Design review of a nanobody against carbon monoxide dehydrogenase subunit G

Target, carbon monoxide dehydrogenase subunit G from Pseudomonadota (possibly one domain of it): MDITGEIRLPATRQEVWDLLNDPAILQQCIPGCTAIEKRNPTEFFANITAKVGPVTSSFSTQLTIDDLHPPESYTLTGKGQGKSTGMAKGSVKILLLAEGAETCLQYTSTMKISGKLAQVGSRLMTATAKKWIEKFFIALEQTIKER

Starting nanobody: QVQLQESGGGLVQPGSSLRLSCAASGFTIRKYSMHWVRQAPGKGPEWVSIIFSRGGNTNYATSVKGRFSISRDNPSKTLYLQMNSLRPEDSAVYYCARRDQPQRPVMVDLGDFAYRGQGTQVTVSS

A model of the two together, with the target as the first chain:
């Protein structure tokens, strides 16, 4: 499934970049994230709980950063394993464009779900993923405003 | 008032090409991400392509990547979709669409298009 979008954030490109690479900020912004650990500059491990329709699953997720071009762009690749519900794989390409004191963030993402989670159907999975992404960016924007 | 009007659809054979146009008025088209969305009978809307507001960047649904090309001409306020190597499963009503851009920090439009035209029918049949 493919999800793509663009959001304008009230912070400079460097500020947005720094927030997106801060594990404490990521834990606060990622819905259902109960733990996150930075193993090195390009690897994170996270525990994420998500509900898709009637199914709730906890994922052990490995996140890898590729194609790093600070403060402009990177690719985040993720692989999450649920205990008995299946697997989620995906990537997101992030591009930050400076607009003076603001930033235009463009994202393009792909995700593949397998196992019991895939049985909930593509329409419900897509709606859930869109809400998850929306919650992330709302939280990021609030973090920017509170600083 | 924002208005979008699609044209260029038709009945074609598999493997053919078509170019869709979308005339936009009532807003500055270069300031917005613009999309193509399609809807086949009995199915929900399917996102097809985006051209971002900045950088000239584009993206496509997996089902059309490599066959379709989105572009726009800002002076004429026109969005295009070049469709090559058309297949029967591409048959649908095609809409150009604009999301609500956040003028406020709480708006992330993730699945609803606030504005779309009347659509143009594309039918791919032998």
């Amino acid at each position: 499934m493919d999800i793509t979008g663009e959001i304008r954030l009230p912070a400079t490109r460097q500020e947005v970049w720094d927030l997106l690479n801060d594990p404490a900020i990521l834990q606060q912004c990622i819905p259902g994230c109960t733990a996150i650990e930075k193993r090195n500059p390009t690897e994170f491990f996270a525990n994420i709980t998500a509900k898709v329709g009637p199914v709730t699953s906890s994922f052990s997720t490995q996140l890898t950063i590729d194609d790093l071009h600070p403060p402009e762009s990177y690719t985040l690749t993720g692989k999450g394993q649920g205990k008995s519900t299946g697997m989620a794989k995906g990537s997101v390409k992030i591009l930050l464009l400076a607009e003076g004191a603001e930033t235009c963030l463009q994202y393009t993402s792909t995700m593949k779900i397998s196992g019991k989670l895939a049985q909930v159907g593509s329409r419900l999975m897509t709606a859930t993923a869109k809400k998850w992404i929306e919650k992330f960016f709302i939280a990021l924007e609030q973090t920017i405003k509170e600083r | 008032q924002v208005q979008l009007q699609e044209s260029g659809g038709g009945l074609v054979q598999p493997g053919s090409s078509l170019r869709l146009s979308c005339a936009a008025s009532g807003f500055t088209i270069r300031k917005y991400s613009m999309h193509w969305v399609r809807q086949a009978p009995g199915k929900g809307p399917e996102w097809v392509s985006i051209i971002f507001s900045r950088g000239g960047n584009t993206n496509y649904a997996t089902s059309v990547k490599g066959r379709f090309s989105i572009s726009r001409d800002n002076p004429s306020k026109t969005l295009y979709l070049q469709m090559n190597s058309l297949r029967p499963e591409d048959s649908a009503v095609y809409y150009c669409a604009r999301r609500d851009q956040p003028q406020r920090p709480v708006m992330v439009d993730l699945g609803d298009f606030a504005y779309r035209g009347q659509g143009t029918q594309v039918t791919v049949s032998s």

The site spans the target's N-terminal strand (M1 to R8), strand residues between L95 and T108, and a helical surface around K130. At the start, the nanobody's CDR2 lies against target T4, E6, L97, E99, Q106 and T108, while CDR3 reaches T4 and K130. Numbering is sequential along each chain and follows no antibody scheme, and all mutations are in the binder. Every structure and binding effect described here is computed, and none is measured.

The first variant, R104G, removes a CDR3 arginine that has no stable contact with the target. Predicted affinity is higher, and this becomes the working design. The pose shifts, G104 forms a backbone-to-backbone hydrogen bond with target E6, and binder N57 and M107 meet target L95 and K130, respectively. Shedding the long side chain probably lets the loop approach the strand.

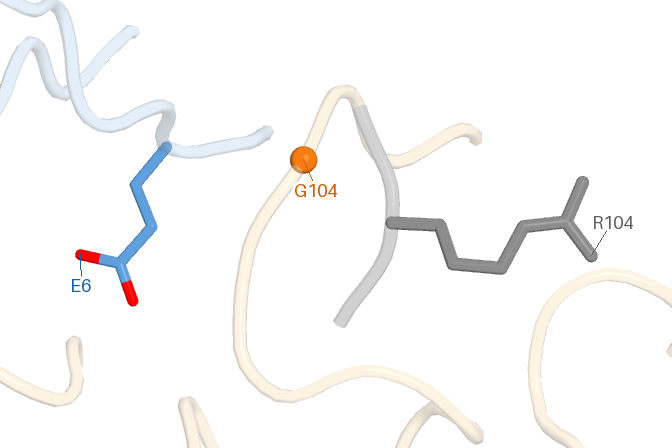
R104G near target E6, with the earlier binder laid onto the new pose; close-ups show the old side chain in gray, the new in orange and target residues in blue. Dashes in these pictures mark polar contacts in a single prediction; the text counts only contacts that most of the models share.

R99P replaces another CDR3 arginine, which initially bonds to the backbone of target T4 but has no lasting partner in the shifted pose. The variant outperforms the working design by a wide margin in silico and is carried forward. The proline makes no steady contact either, but binder V108 gains a backbone pairing with target D2, while framework W47 leaves target D2 and T4. Proline may act indirectly by setting the shape of the loop's base.

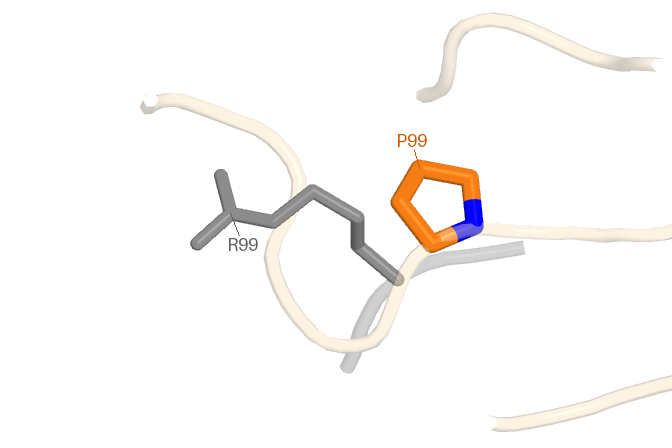
R99P, with no target residue near enough to draw.

In CDR2, I50P changes an isoleucine that only grazes target T4. It is predicted to destabilize the complex severely. P50 has no stable contact, and binder R54 and N57 lose their hydrogen bonds to target Q106. Proline lacks a backbone NH and likely distorts the strand leading into CDR2.

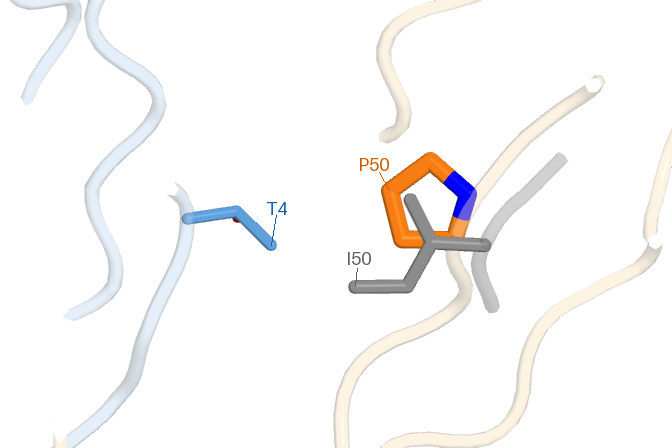
I50P beside target T4.

Binder S53 hydrogen-bonds to target E6 through both backbone and side chain, and S53R puts a positive charge there. This variant underperforms badly in silico. No reliable pose emerges, so contacts cannot explain the result, though arginine may simply be too large for the serine's place.

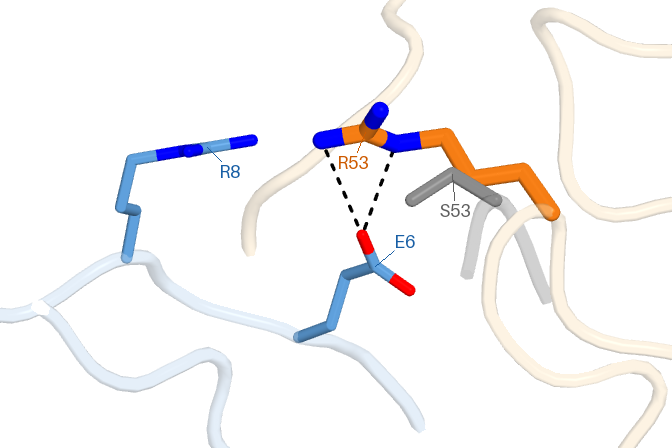
S53R with target E6 and R8.

F52R exchanges the CDR2 ring that rests on target E6, Q106 and T108 for arginine. Predicted affinity is far lower. R52 forms a salt bridge with E6 but sits near the like charge of target R8, the pose moves, and binder S33 and S53 lose their hydrogen bonds to E6. The ion pair apparently cannot replace those bonds and the ring's packing.

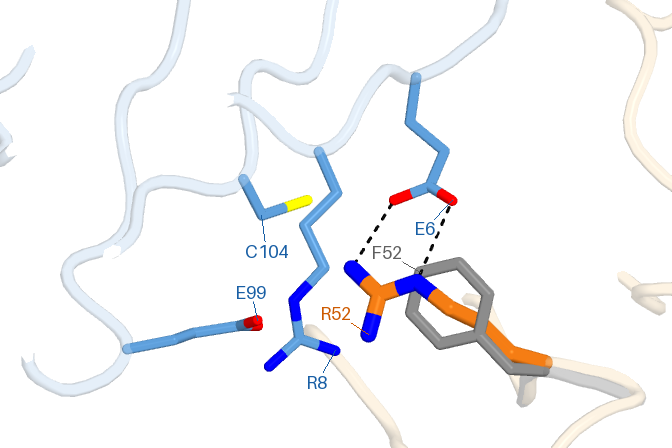
F52R among target E6, R8, E99 and C104, with the earlier binder laid onto the new pose.

R54N shortens a CDR2 residue that forms a salt bridge with target E99, touches C104, bonds through its backbone to Q106 and lies near the positive R8. The variant underperforms in silico. N54 hydrogen-bonds to Q106, but the salt bridge and C104 contact are gone, which seems to outweigh any relief from repulsion by R8.

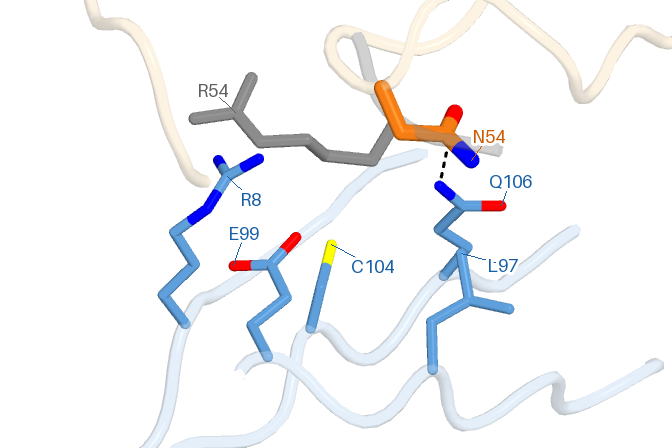
R54N with target R8, L97, E99, C104 and Q106.

In CDR3, P105 sits against K130, I133 and E134 of the target helix, and P105G removes its ring. The mutation is predicted to destabilize the complex greatly. Glycine loses the helix and only brushes target G5, E6 and Y107. Lost packing and a looser loop may both contribute.

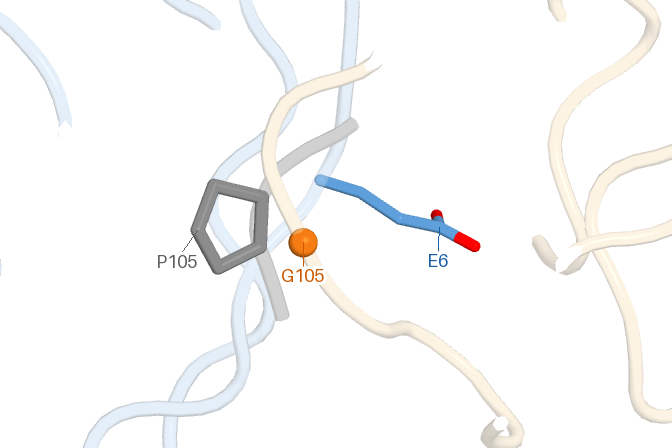
P105G near target E6, with the earlier binder laid onto the new pose.

I29F enlarges a CDR1 residue that has no persistent contact with the target. Predicted affinity is higher, and the mutation joins R99P/R104G in the working design. F29 also stays off the target, but elsewhere binder F52 reaches target G5, binder N59 meets target T108, and binder D109 bonds to the backbone of target M1. Better packing within the nanobody could be responsible, although the contacts do not establish a cause.

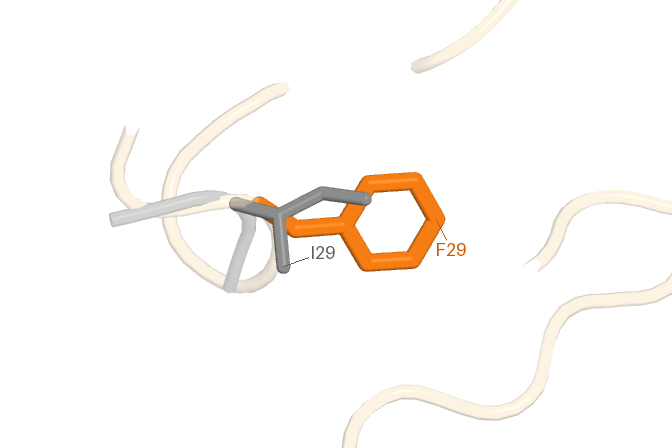
I29F, with no target residue within drawing distance.

S53G strips the side chain from the binder serine that bonds to target E6. In silico, it underperforms the working design heavily. G53 holds no steady contact, so even the backbone bond is lost. Together with S53R, this suggests that the position needs both small size and a hydrogen-bonding group.

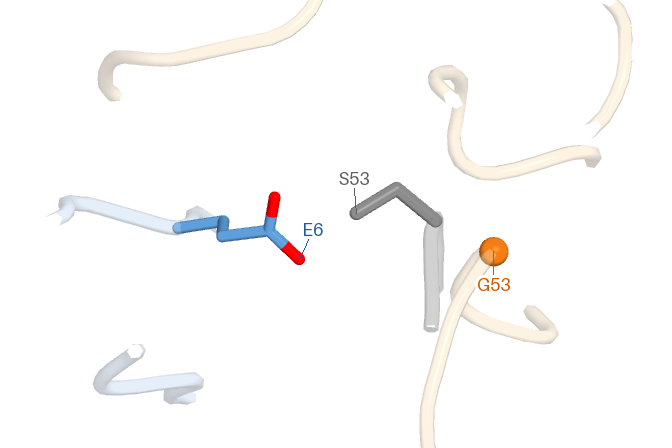
S53G beside target E6.

P105W puts a large aromatic in place of the proline lying on target K130, I133 and E134. Predicted affinity is lower. Tryptophan keeps I133 and E134, loses K130 and adds target G5, I7, Y107 and F137. Since both glycine and tryptophan fall short, proline's constraint on the backbone may matter more than the breadth of contact.

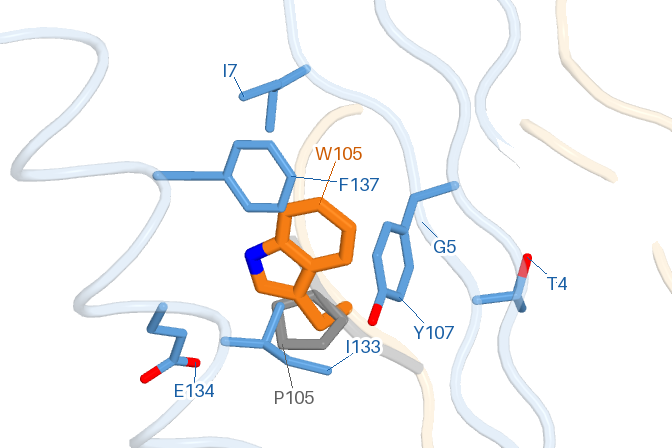
P105W among target T4, G5, I7, Y107, I133, E134 and F137.

R54K substitutes lysine for the arginine that pairs with target E99 and touches C104. Predicted affinity is essentially unchanged, and the working design keeps arginine. Lysine preserves the salt bridge, the C104 contact and the backbone bond to target Q106. Set beside R54N, this points to a long, positive side chain as the requirement.

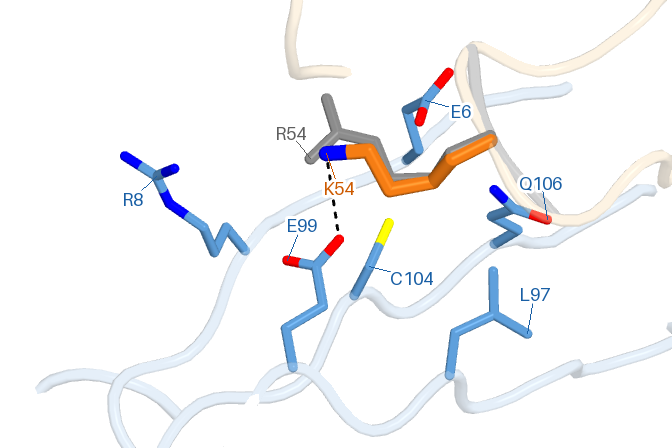
R54K with target E6, R8, L97, E99, C104 and Q106.

Binder N57 leans on target L95 and hydrogen-bonds to Q106, and N57L makes it nonpolar. A large destabilization of the complex is predicted. Leucine contacts target K93, L95, Q106 and Y107 and has a backbone bond to Q106, but binder R54 loses its own bond to that residue. The asparagine amide probably supports a polar network that extra packing cannot replace.

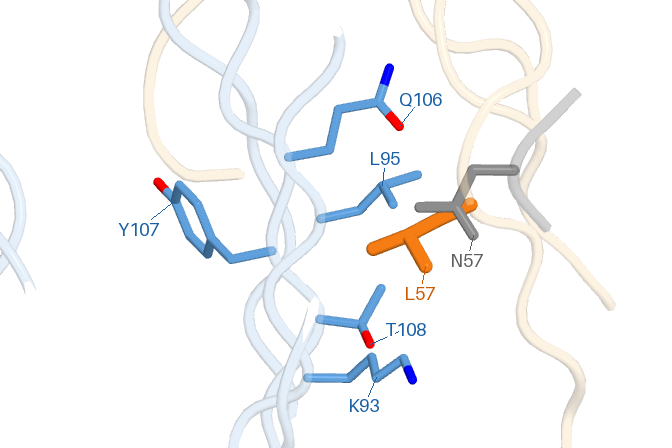
N57L with target K93, L95, Q106, Y107 and T108.

Q103F alters a CDR3 glutamine that touches target I7 and bonds to the backbone of R8. The variant underperforms in silico. The ring lies along target E6, I7 and R8 without that hydrogen bond, while binder S53 loses its backbone bond to E6 and binder P105 leaves target I133. A polar side chain appears better suited to this stretch of backbone.

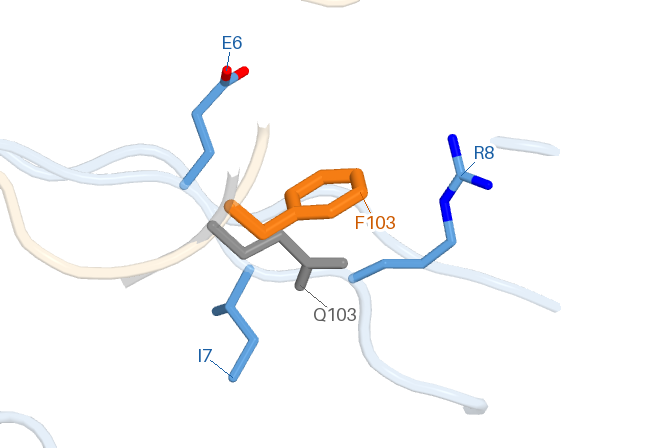
Q103F along target E6, I7 and R8.

F52L keeps a hydrophobic residue where the binder's ring now covers target G5, E6, Q106 and T108. Predicted affinity is much lower. Leucine touches target T4, G5, E6 and Q106 but misses T108, and binder R54 loses its hold on target C104 and Q106. With arginine also disfavored, the flat ring is likely what seats CDR2 across these strands.

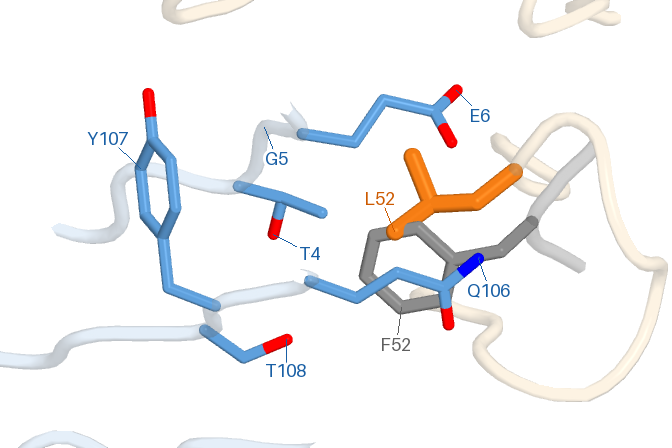
F52L with target T4, G5, E6, Q106, Y107 and T108.

V106F enlarges a CDR3 valine whose backbone pairs with that of target T4. It is predicted to destabilize the complex strongly. The pairing survives, and the ring adds contact with target T4 and G5. The contacts do not explain the loss; one possibility is that the β-branched valine better holds an extended strand.

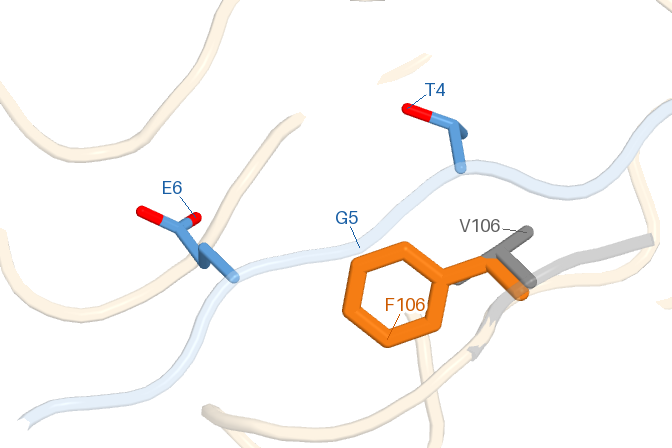
V106F next to target T4, G5 and E6.

V108R introduces a charge at a CDR3 valine that pairs with the backbone of target D2 and rests against D2 and T4. This variant underperforms sharply in silico. Arginine keeps those contacts and adds a salt bridge with D2, but binder F52 and N59 lose target T108, and binder R54 loses target C104. Accommodating the long side chain may unsettle CDR2.

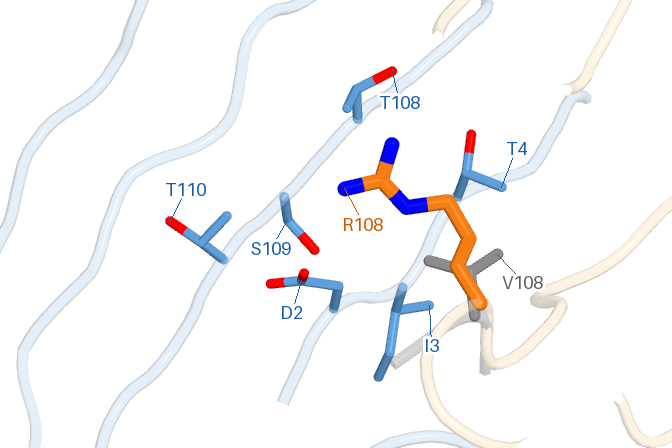
V108R with target D2, I3, T4, T108, S109 and T110.

The best design overall is I29F/R99P/R104G, with far higher predicted affinity than the start and a confidently modelled interface. Its sequence is: QVQLQESGGGLVQPGSSLRLSCAASGFTFRKYSMHWVRQAPGKGPEWVSIIFSRGGNTNYATSVKGRFSISRDNPSKTLYLQMNSLRPEDSAVYYCARPDQPQGPVMVDLGDFAYRGQGTQVTVSS

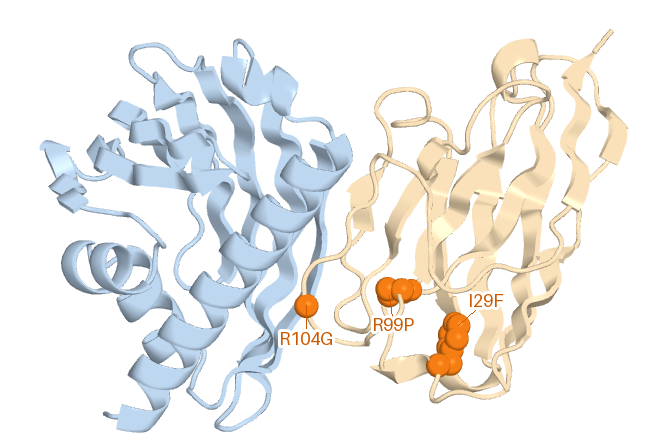
The final complex, with the target in pale blue, the binder in pale orange and the I29F/R99P/R104G positions as orange spheres.

The predictions favor a binder whose CDR3 runs along the target's N-terminal strand, with G104, V106 and V108 pairing backbone to backbone with target E6, T4 and D2. They prefer glycine at binder position 104, compact valines at 106 and 108, a hydrogen-bonding glutamine at 103, and proline at 105 against the target helix. Binder M107 and D109 extend the interface to target M1, though neither is varied here. Binder P99 and F29 appear to help indirectly.

In CDR2, the predictions favor an aromatic ring at 52, a small hydroxyl at 53 for target E6, arginine or lysine at 54 for target E99, and an amide at 57 for target Q106. They disfavor proline at binder position 50, hydrophobic replacements for the polar residues at 57 and 103, and large aromatics at 105 and 106. They also disfavor arginine at 52, 53 or 108, despite the acidic target residues nearby.